The chemical problem at this site on the DNA mismatch repair protein MutT, from Rhizobiaceae, is how to cover two kinds of surface at once. A largely nonpolar helix lies beside a strand with backbone groups available for hydrogen bonding, and charged loops border both. Our binder is an 80-residue miniprotein. Every structure and binding effect here is a computed prediction, with no laboratory measurement behind it.

The target sequence: MSDERLYRSAFADLVTVTGQILRGDCITQYAAICVRDHGDDVDILLITSRDTGRWVIPKGWGMRNKKAHQVARREAWEEAGVIGKVKKKPFGFYTYAKRLRGGGIVPAIVQVHLLHVHETRADFPELGQRVVRWFNPSEAASLVKEPELRSMVRQVPAYLNHR

The starting binder: MESLLDAPGDDVELFVTMFASEDDDSPSAHIKLRRRKVNGKIRYTAFLYPDDDDSDDRREVSANTKEELIAALREAVREL

Co-folded model of the target and the binder:
């Protein structure tokens, strides 16, 4: 039998968040799918969320006078120690319910940019706060939970083959 | 537009993910939201997906207005 009790509180929270979405009450974040070449394949970088320990991509809030792709690049550096070239054109978007520190829940839309990594550094601003690890695209997709993010991760190899 | 669902087009969809608890192995729950315009009429649909199940166990509610959709969602969750 499915465990409907385990999901009941999550679905109640999702009803609240749906009301916020319908009223246009959401926040925006910016994120990077960091890729590196690995022979004929690619690797994708994931990090663990500080709050939950779940696998996610580097992301953060917008900044005054910073373009979206610049925020994504900065978050990849600060959270994962990667340096590379970020594409200005968004790769895609995903939405999740974000729990705020005051206990509130808000919908967050995450604008995602591809970042081609050419250097990683052992010393970086948030070193030690998260696990940082490289995965092949199939493994990375299996580890992230948001359906739209999972779909984007799966598309990375095909996208890169088109150049 | 004021809402993510009010984006241009006849068919707009998005997923929202929430976890049942803060544990890293806890199941996730998802709602897919759809606004569809057919013959000038707008229909809202919400699909409730448990993480551990395929789509066959999903619940679906529909309504013609945002307020009716929320009421239907609340009722569906109460029945879980």
């Amino acid at each position: 039998m499915s465990d409907e009790r385990l999901y009941r509180s999550a679905f109640a929270d999702l009803v609240t968040v749906t009301g916020q979405i319908l009223r246009g009450d959401c926040i925006t974040q910016y994120a990077a799918i960091c890729v590196r070449d690995h022979g004929d394949d690619v690797d994708i970088l994931l990090i663990t969320s500080r709050d939950t320990g779940r696998w996610v991509i580097p992301k953060g809030w917008g900044m005054r006078n910073k373009k979206a792709h610049q925020v994504a690049r900065r978050e990849a550096w600060e959270e994962a120690g990667v340096i590379g070239k970020v594409k200005k054109k968004p790769f895609g978007f995903y939405t999740y319910a974000k729990r705020l520190r005051g206990g509130g829940i808000v919908p967050a839309i995450v604008q995602v940019h591809l970042l081609h990594v050419h250097e990683t550094r052992a010393d970086f601003p948030e070193l030690g706060q998260r696990v940082v690890r490289w995965f092949n695209p199939s493994e990375a997709a299996s580890l992230v939970k948001e359906p739209e993010l999972r779909s984007m991760v799966r598309q990375v190899p095909a996208y890169l083959n088109h150049r | 537009m004021e809402s993510l669902l009010d984006a241009p087009g006849d068919d707009v969809e998005l997923f929202v993910t929430m976890f049942a608890s803060e544990d890293d192995d806890s199941p996730s729950a998802h709602i897919k939201l759809r606004r569809r315009k057919v013959n000038g009429k707008i229909r809202y649909t919400a699909f409730l997906y448990p993480d551990d199940d395929d789509s066959d166990d999903r619940r679906e509610v529909s309504a013609n207005t945002k307020e009716e959709l929320i009421a239907a969602l609340r009722e569906a969750v109460r029945e879980l």

At the outset, the binder's first strand pairs with the target's strand at A97, while its other strands and its helix lean on the target's helix. Each mutant is made from the running best, which is replaced only when a mutant improves on it. Mutations always refer to the binder.

We begin with V16P, S26T and S28V. Strand residue V16 rests on target L14 and T95 through A97; in a loop, S26 hydrogen-bonds to target R54 and S28 grazes the surface. The mutations leave the binder's predicted hold as it was. Proline touches target I21 and T95, threonine drops the hydrogen bond, and valine finds target A10, so gains may offset losses.

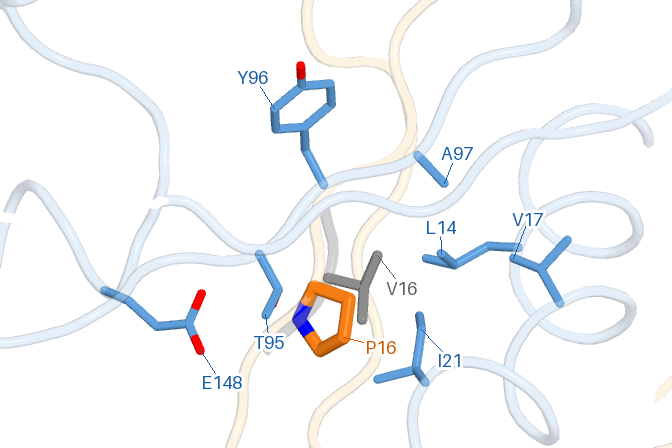
V16P near target L14, I21 and T95 through A97, with the old side chain gray, the new one orange and target residues blue. Dashes in these pictures mark polar contacts in a single prediction; the text follows the consensus of the predictions, so the two can differ.

Now take F15A, in the first strand, where the ring lies against target P147 and E148. The predicted call is no effect on binding. Alanine keeps both contacts and the backbone hydrogen bond to E148, suggesting that the ring is dispensable.

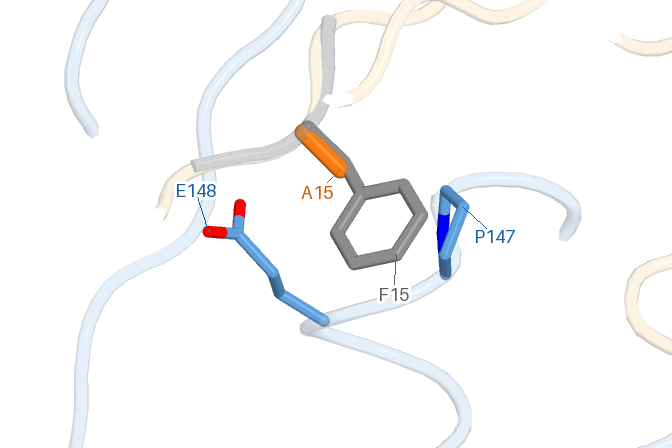
F15A beside target P147 and E148.

L4Y and F15K change that same position and a loop leucine touching target C26 and I109. The modelled interface is far less stable. Tyrosine shifts to target F93, and residue 15 leaves P147 and E148, its backbone bonding to target T95 instead. Either displacement could be responsible.

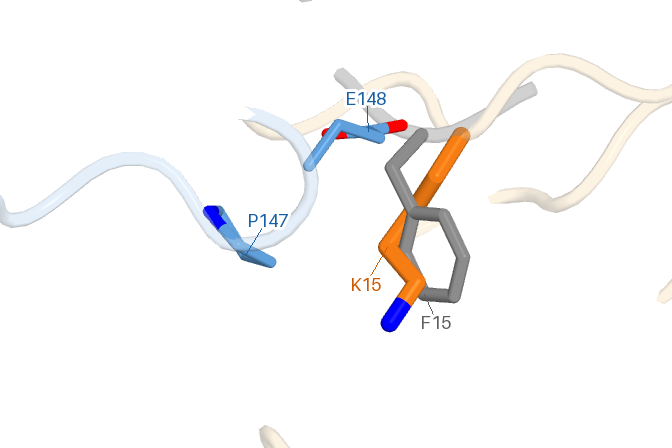
F15K with target P147 and E148.

E2A removes a charge from a loop residue that only brushes target G24. One would expect this mutant to bind just as tightly as the running best. Alanine is equally peripheral, so there is probably little to gain or lose.

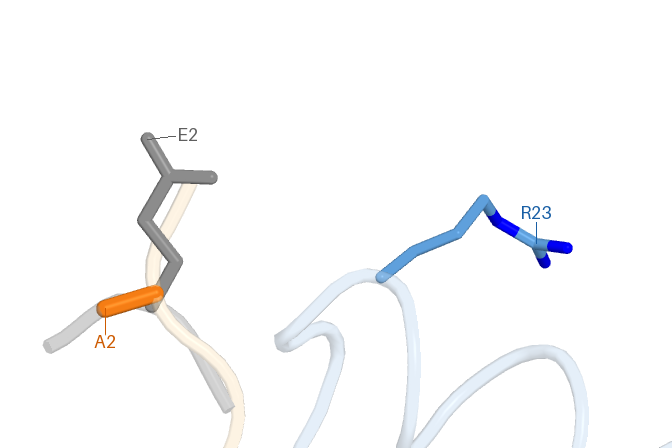
E2A near target R23.

With D24P, we replace a loop aspartate lying against target G53. The result is a tighter predicted binder, and it becomes the running best. Proline keeps that contact and adds a backbone hydrogen bond to target R54. Its ring restricts the backbone, which may hold the loop in a suitable shape.

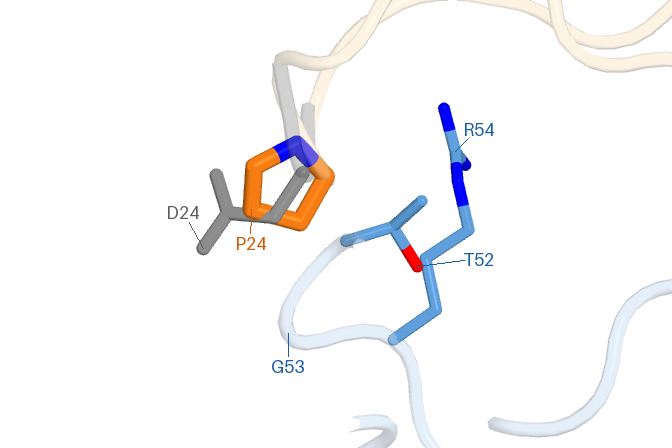
D24P beside target T52, G53 and R54.

Next come M1G, at a terminus skimming target G24, and I31L, where the second strand meets target F11 and L14. The modelled hold tightens, and both are carried forward. Glycine scarcely touches the target, while leucine sits on target L14 and T18. Moving the side chain's branch outward may suit this helix, though neither mutation is tested alone.

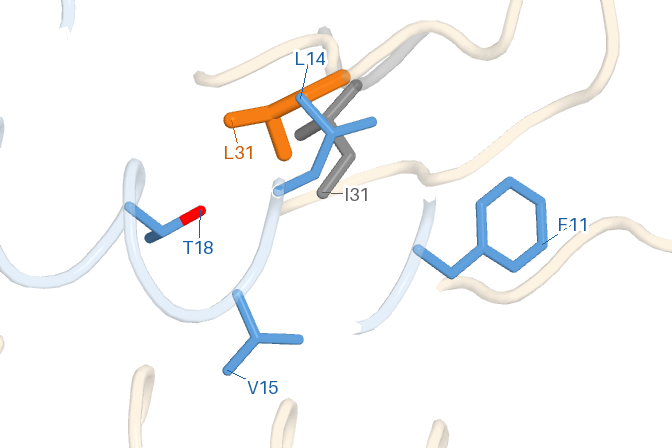
I31L with target F11, L14, V15 and T18.

Consider E2P, A20V and P50L. Loop residues E2 and A20 make only glancing contacts, and P50, in the third strand, touches target Y7. The prediction is enhanced binding, so all three join the running best. Residue 2 stays peripheral, valine settles on target A10, and leucine spans target Y7 and F11. Added nonpolar packing is a plausible reason, but we cannot divide the credit.

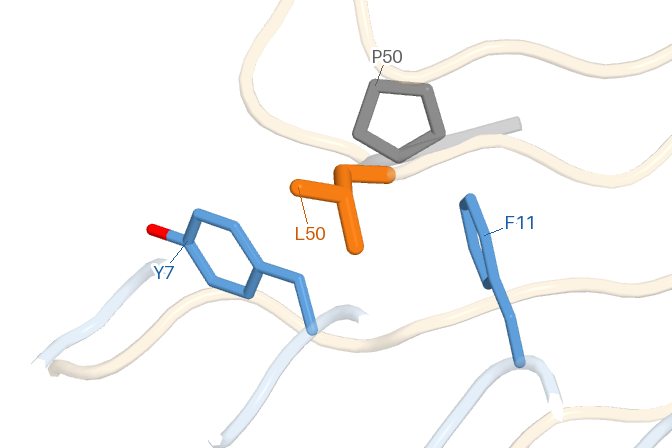
P50L beside target Y7 and F11.

L33M alters a second-strand leucine seated on target T18 and I21. The interface is predicted to be less stable. Methionine reaches the same partners, so its own contacts do not explain the loss; perhaps ordering a more flexible chain costs more.

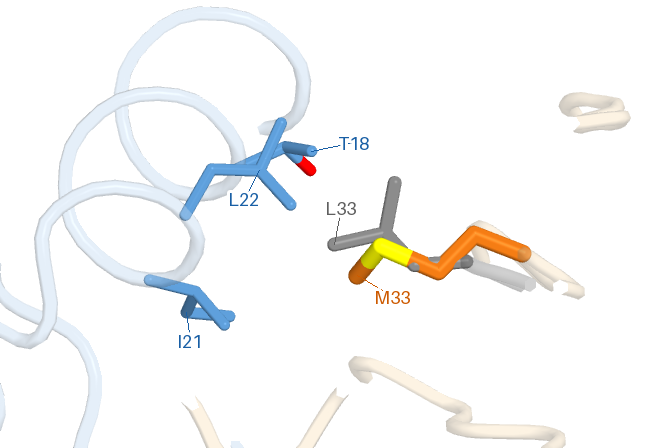
L33M with target T18, I21 and L22.

Then we have V16W, F19A and L48K. V16 lies along target T95 through A97, loop residue F19 against target R54 and K145, and third-strand L48 on target F11 and L14. One would expect much weaker binding. Tryptophan spreads toward target C26 and P107, alanine loses K145, and lysine loses L14. Crowding, a missing ring and a charge on nonpolar surface are all possible causes.

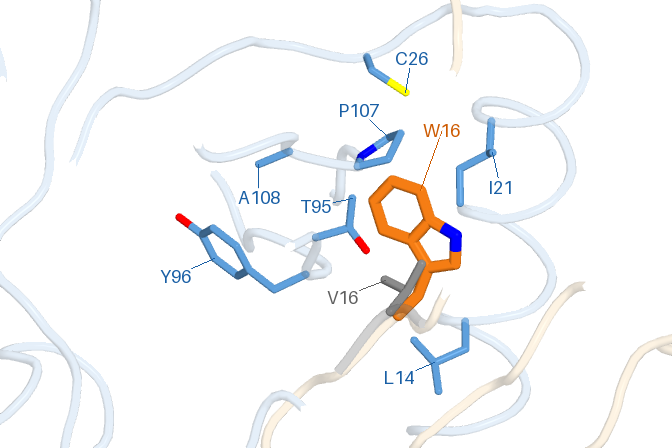
V16W among target I21, C26, T95, Y96 and P107.

L5F enlarges a loop residue that just reaches target L22. This mutant is predicted to bind about as tightly as the running best. The ring covers target I21 and L22, but neighboring L4 loses target C26, which may cancel the benefit.

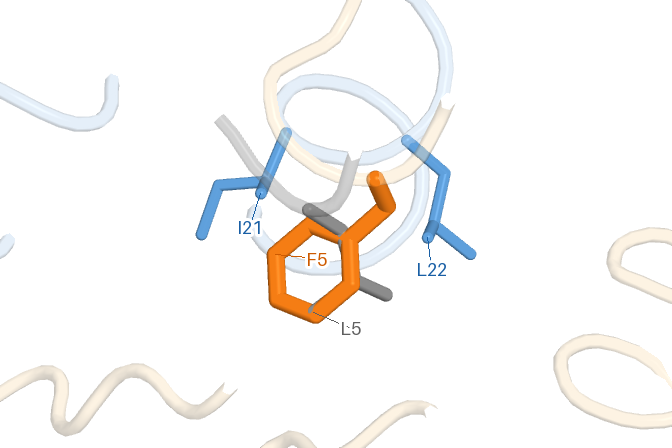
L5F beside target I21 and L22.

A29W, L31I and L48M all sit in strands facing the target's helix. A29 grazes target A10, F11 and L14, L31 touches target L14 and T18, and L48 touches target F11 and L14. The computed hold is far looser. Tryptophan presses against the helix, isoleucine keeps leucine's partners, methionine loses L14, and binder L50 slips off F11. The bulky ring may disturb its neighbors, though it shares suspicion with the other mutations.

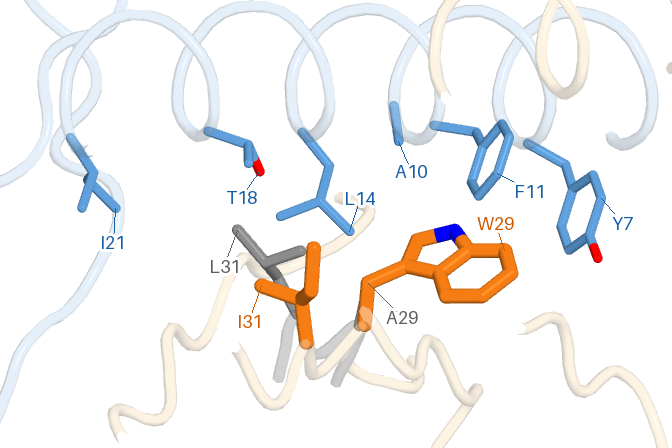
A29W and L31I with target Y7, A10, F11, L14 and T18.

We turn to F15M, V20A and L69S, where the old residues touch target P147 and E148, target A10, and target L22, respectively. The predicted call is sharply reduced binding. Residue 15 loses its backbone bond to E148, alanine shifts to target L6, and serine, in the binder's helix, has no stable partner. Each loss could contribute.

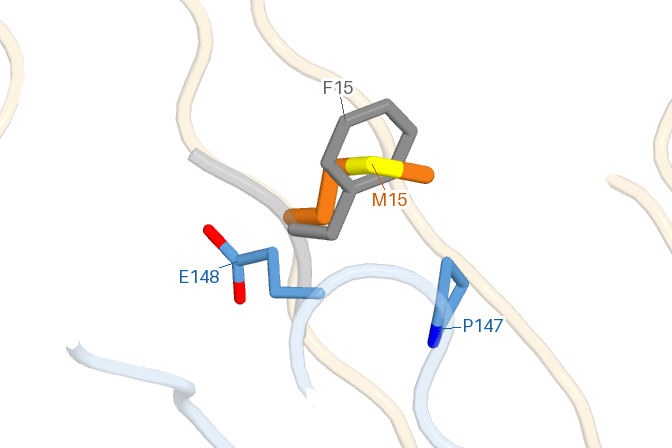
F15M beside target P147 and E148.

E22D and D51E swap acidic loop residues: E22 skims target D51 and T52, and the binder's D51 skims target K145. The modelled interface is about as stable as before. Residue 22 remains marginal, while the longer glutamate forms a salt bridge with K145. Competition from water may leave that ion pair worth little.

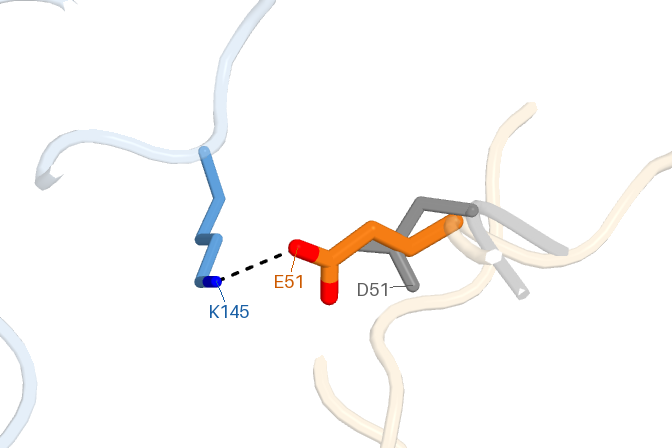
D51E near target K145.

E22D now comes with H30V, replacing a second-strand histidine that rests on target P147. One would expect equally tight binding. Valine gives up P147 and only brushes target L14, suggesting that the histidine contact contributes little.

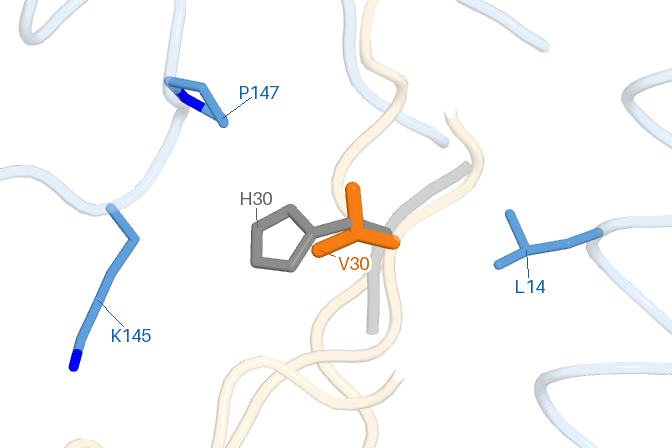
H30V with target L14, K145 and P147.

What about E22D alone, at the fringe by target D51 and T52? Predicted binding matches the running best. Aspartate keeps the charge and the faint contacts, so the target probably sees little difference.

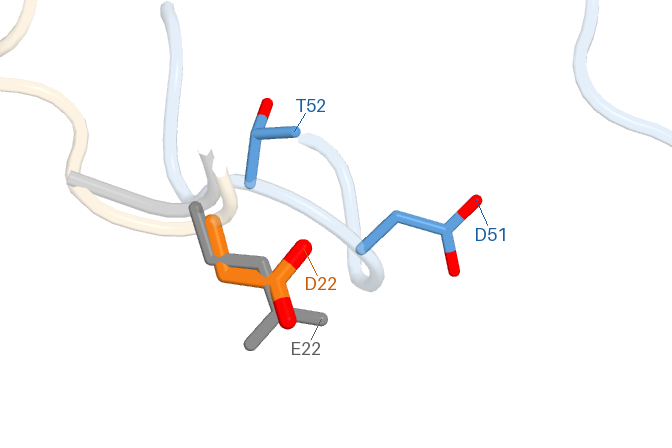
E22D near target D51 and T52.

L69E puts an acid where a helix leucine meets target L22. The predicted hold loosens. Glutamate makes no lasting contact, just as serine made none, so this position likely needs a nonpolar side chain to cover the target's leucine.

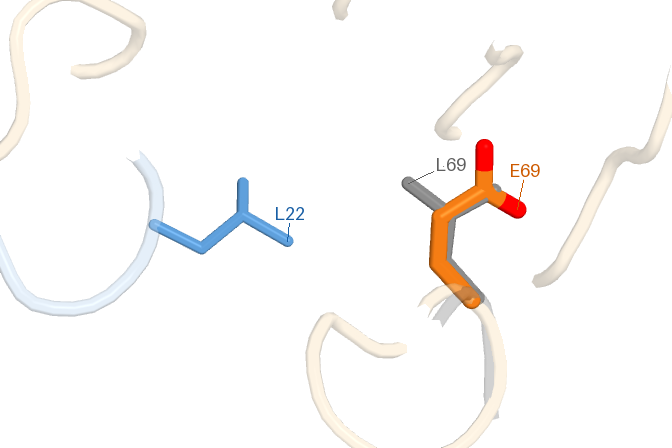
L69E beside target L22.

Take F15L, F19H and R74K. F15 touches target P147 and E148, F19 touches target R54 and K145, and helix residue R74 lies on target V15. The prediction is no real change. Leucine retains the backbone bond to E148, histidine keeps its partners and hydrogen-bonds to R54, and lysine still covers V15. These replacements seem to preserve the old roles.

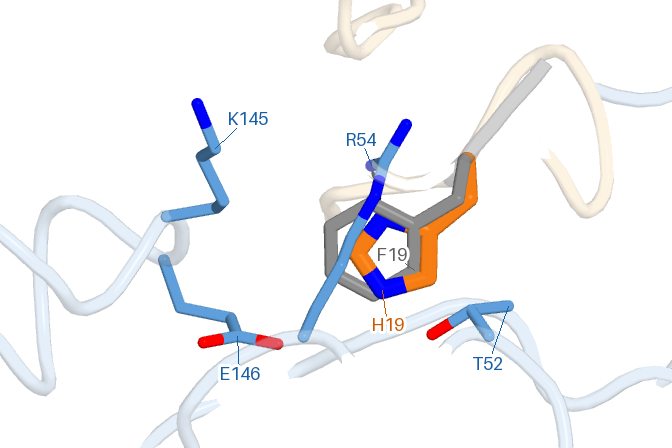
F19H with target T52, R54, K145 and E146.

In M18E with E79A, first-strand M18 nestles among target A10, D13, L14, A97 and I105, while helix residue E79 has no steady partner. The modelled interface is about as stable as before. Alanine stays clear of the target. Glutamate keeps methionine's contacts and forms a salt bridge with target R99, a gain perhaps offset by repulsion from target D13.

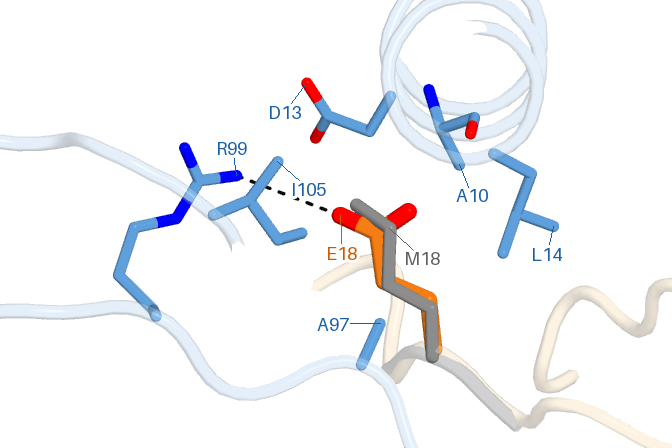
M18E among target A10, D13, L14, A97, R99 and I105.

The best design overall therefore carries M1G, E2P, A20V, D24P, I31L and P50L. It is predicted to bind far better than the start, with a confidently modelled interface.

Its sequence: GPSLLDAPGDDVELFVTMFVSEDPDSPSAHLKLRRRKVNGKIRYTAFLYLDDDDSDDRREVSANTKEELIAALREAVREL

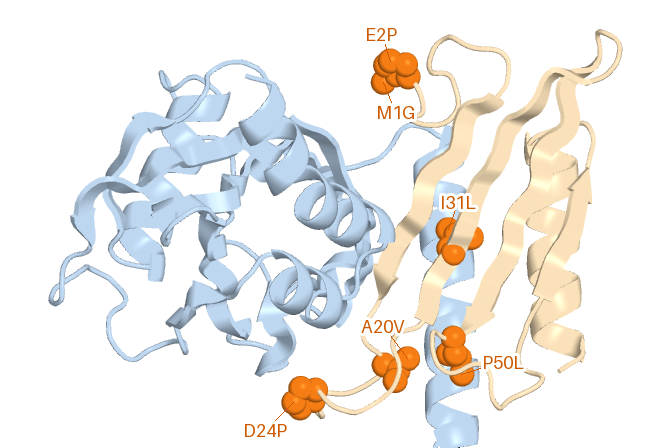
The final complex, with the target pale blue, the binder pale orange and side chains that differ from the start as orange spheres.

So what does this target want? The predictions favor moderately sized nonpolar side chains along its helix: binder V20 on target A10, L50 on Y7 and F11, L48 on F11 and L14, L31 on L14 and T18, L33 on T18 and I21, and L69 on L22. The case for leucine is most direct at 33 and 69, where single replacements weaken predicted binding.

Beside the helix, the models favor backbone hydrogen bonds from binder T17 to target T95 and A97 and from residue 15 to target E148, along with proline at 24 near target R54. Position 15 accepts alanine or leucine, and 18 and 19 can take suitable polar groups.

They argue against charge at 69 and methionine at 33. More tentatively, since these come in combinations, they disfavor tryptophan at 16 or 29 and lysine at 48. Extra salt bridges and small changes at the rim bring no clear predicted gain.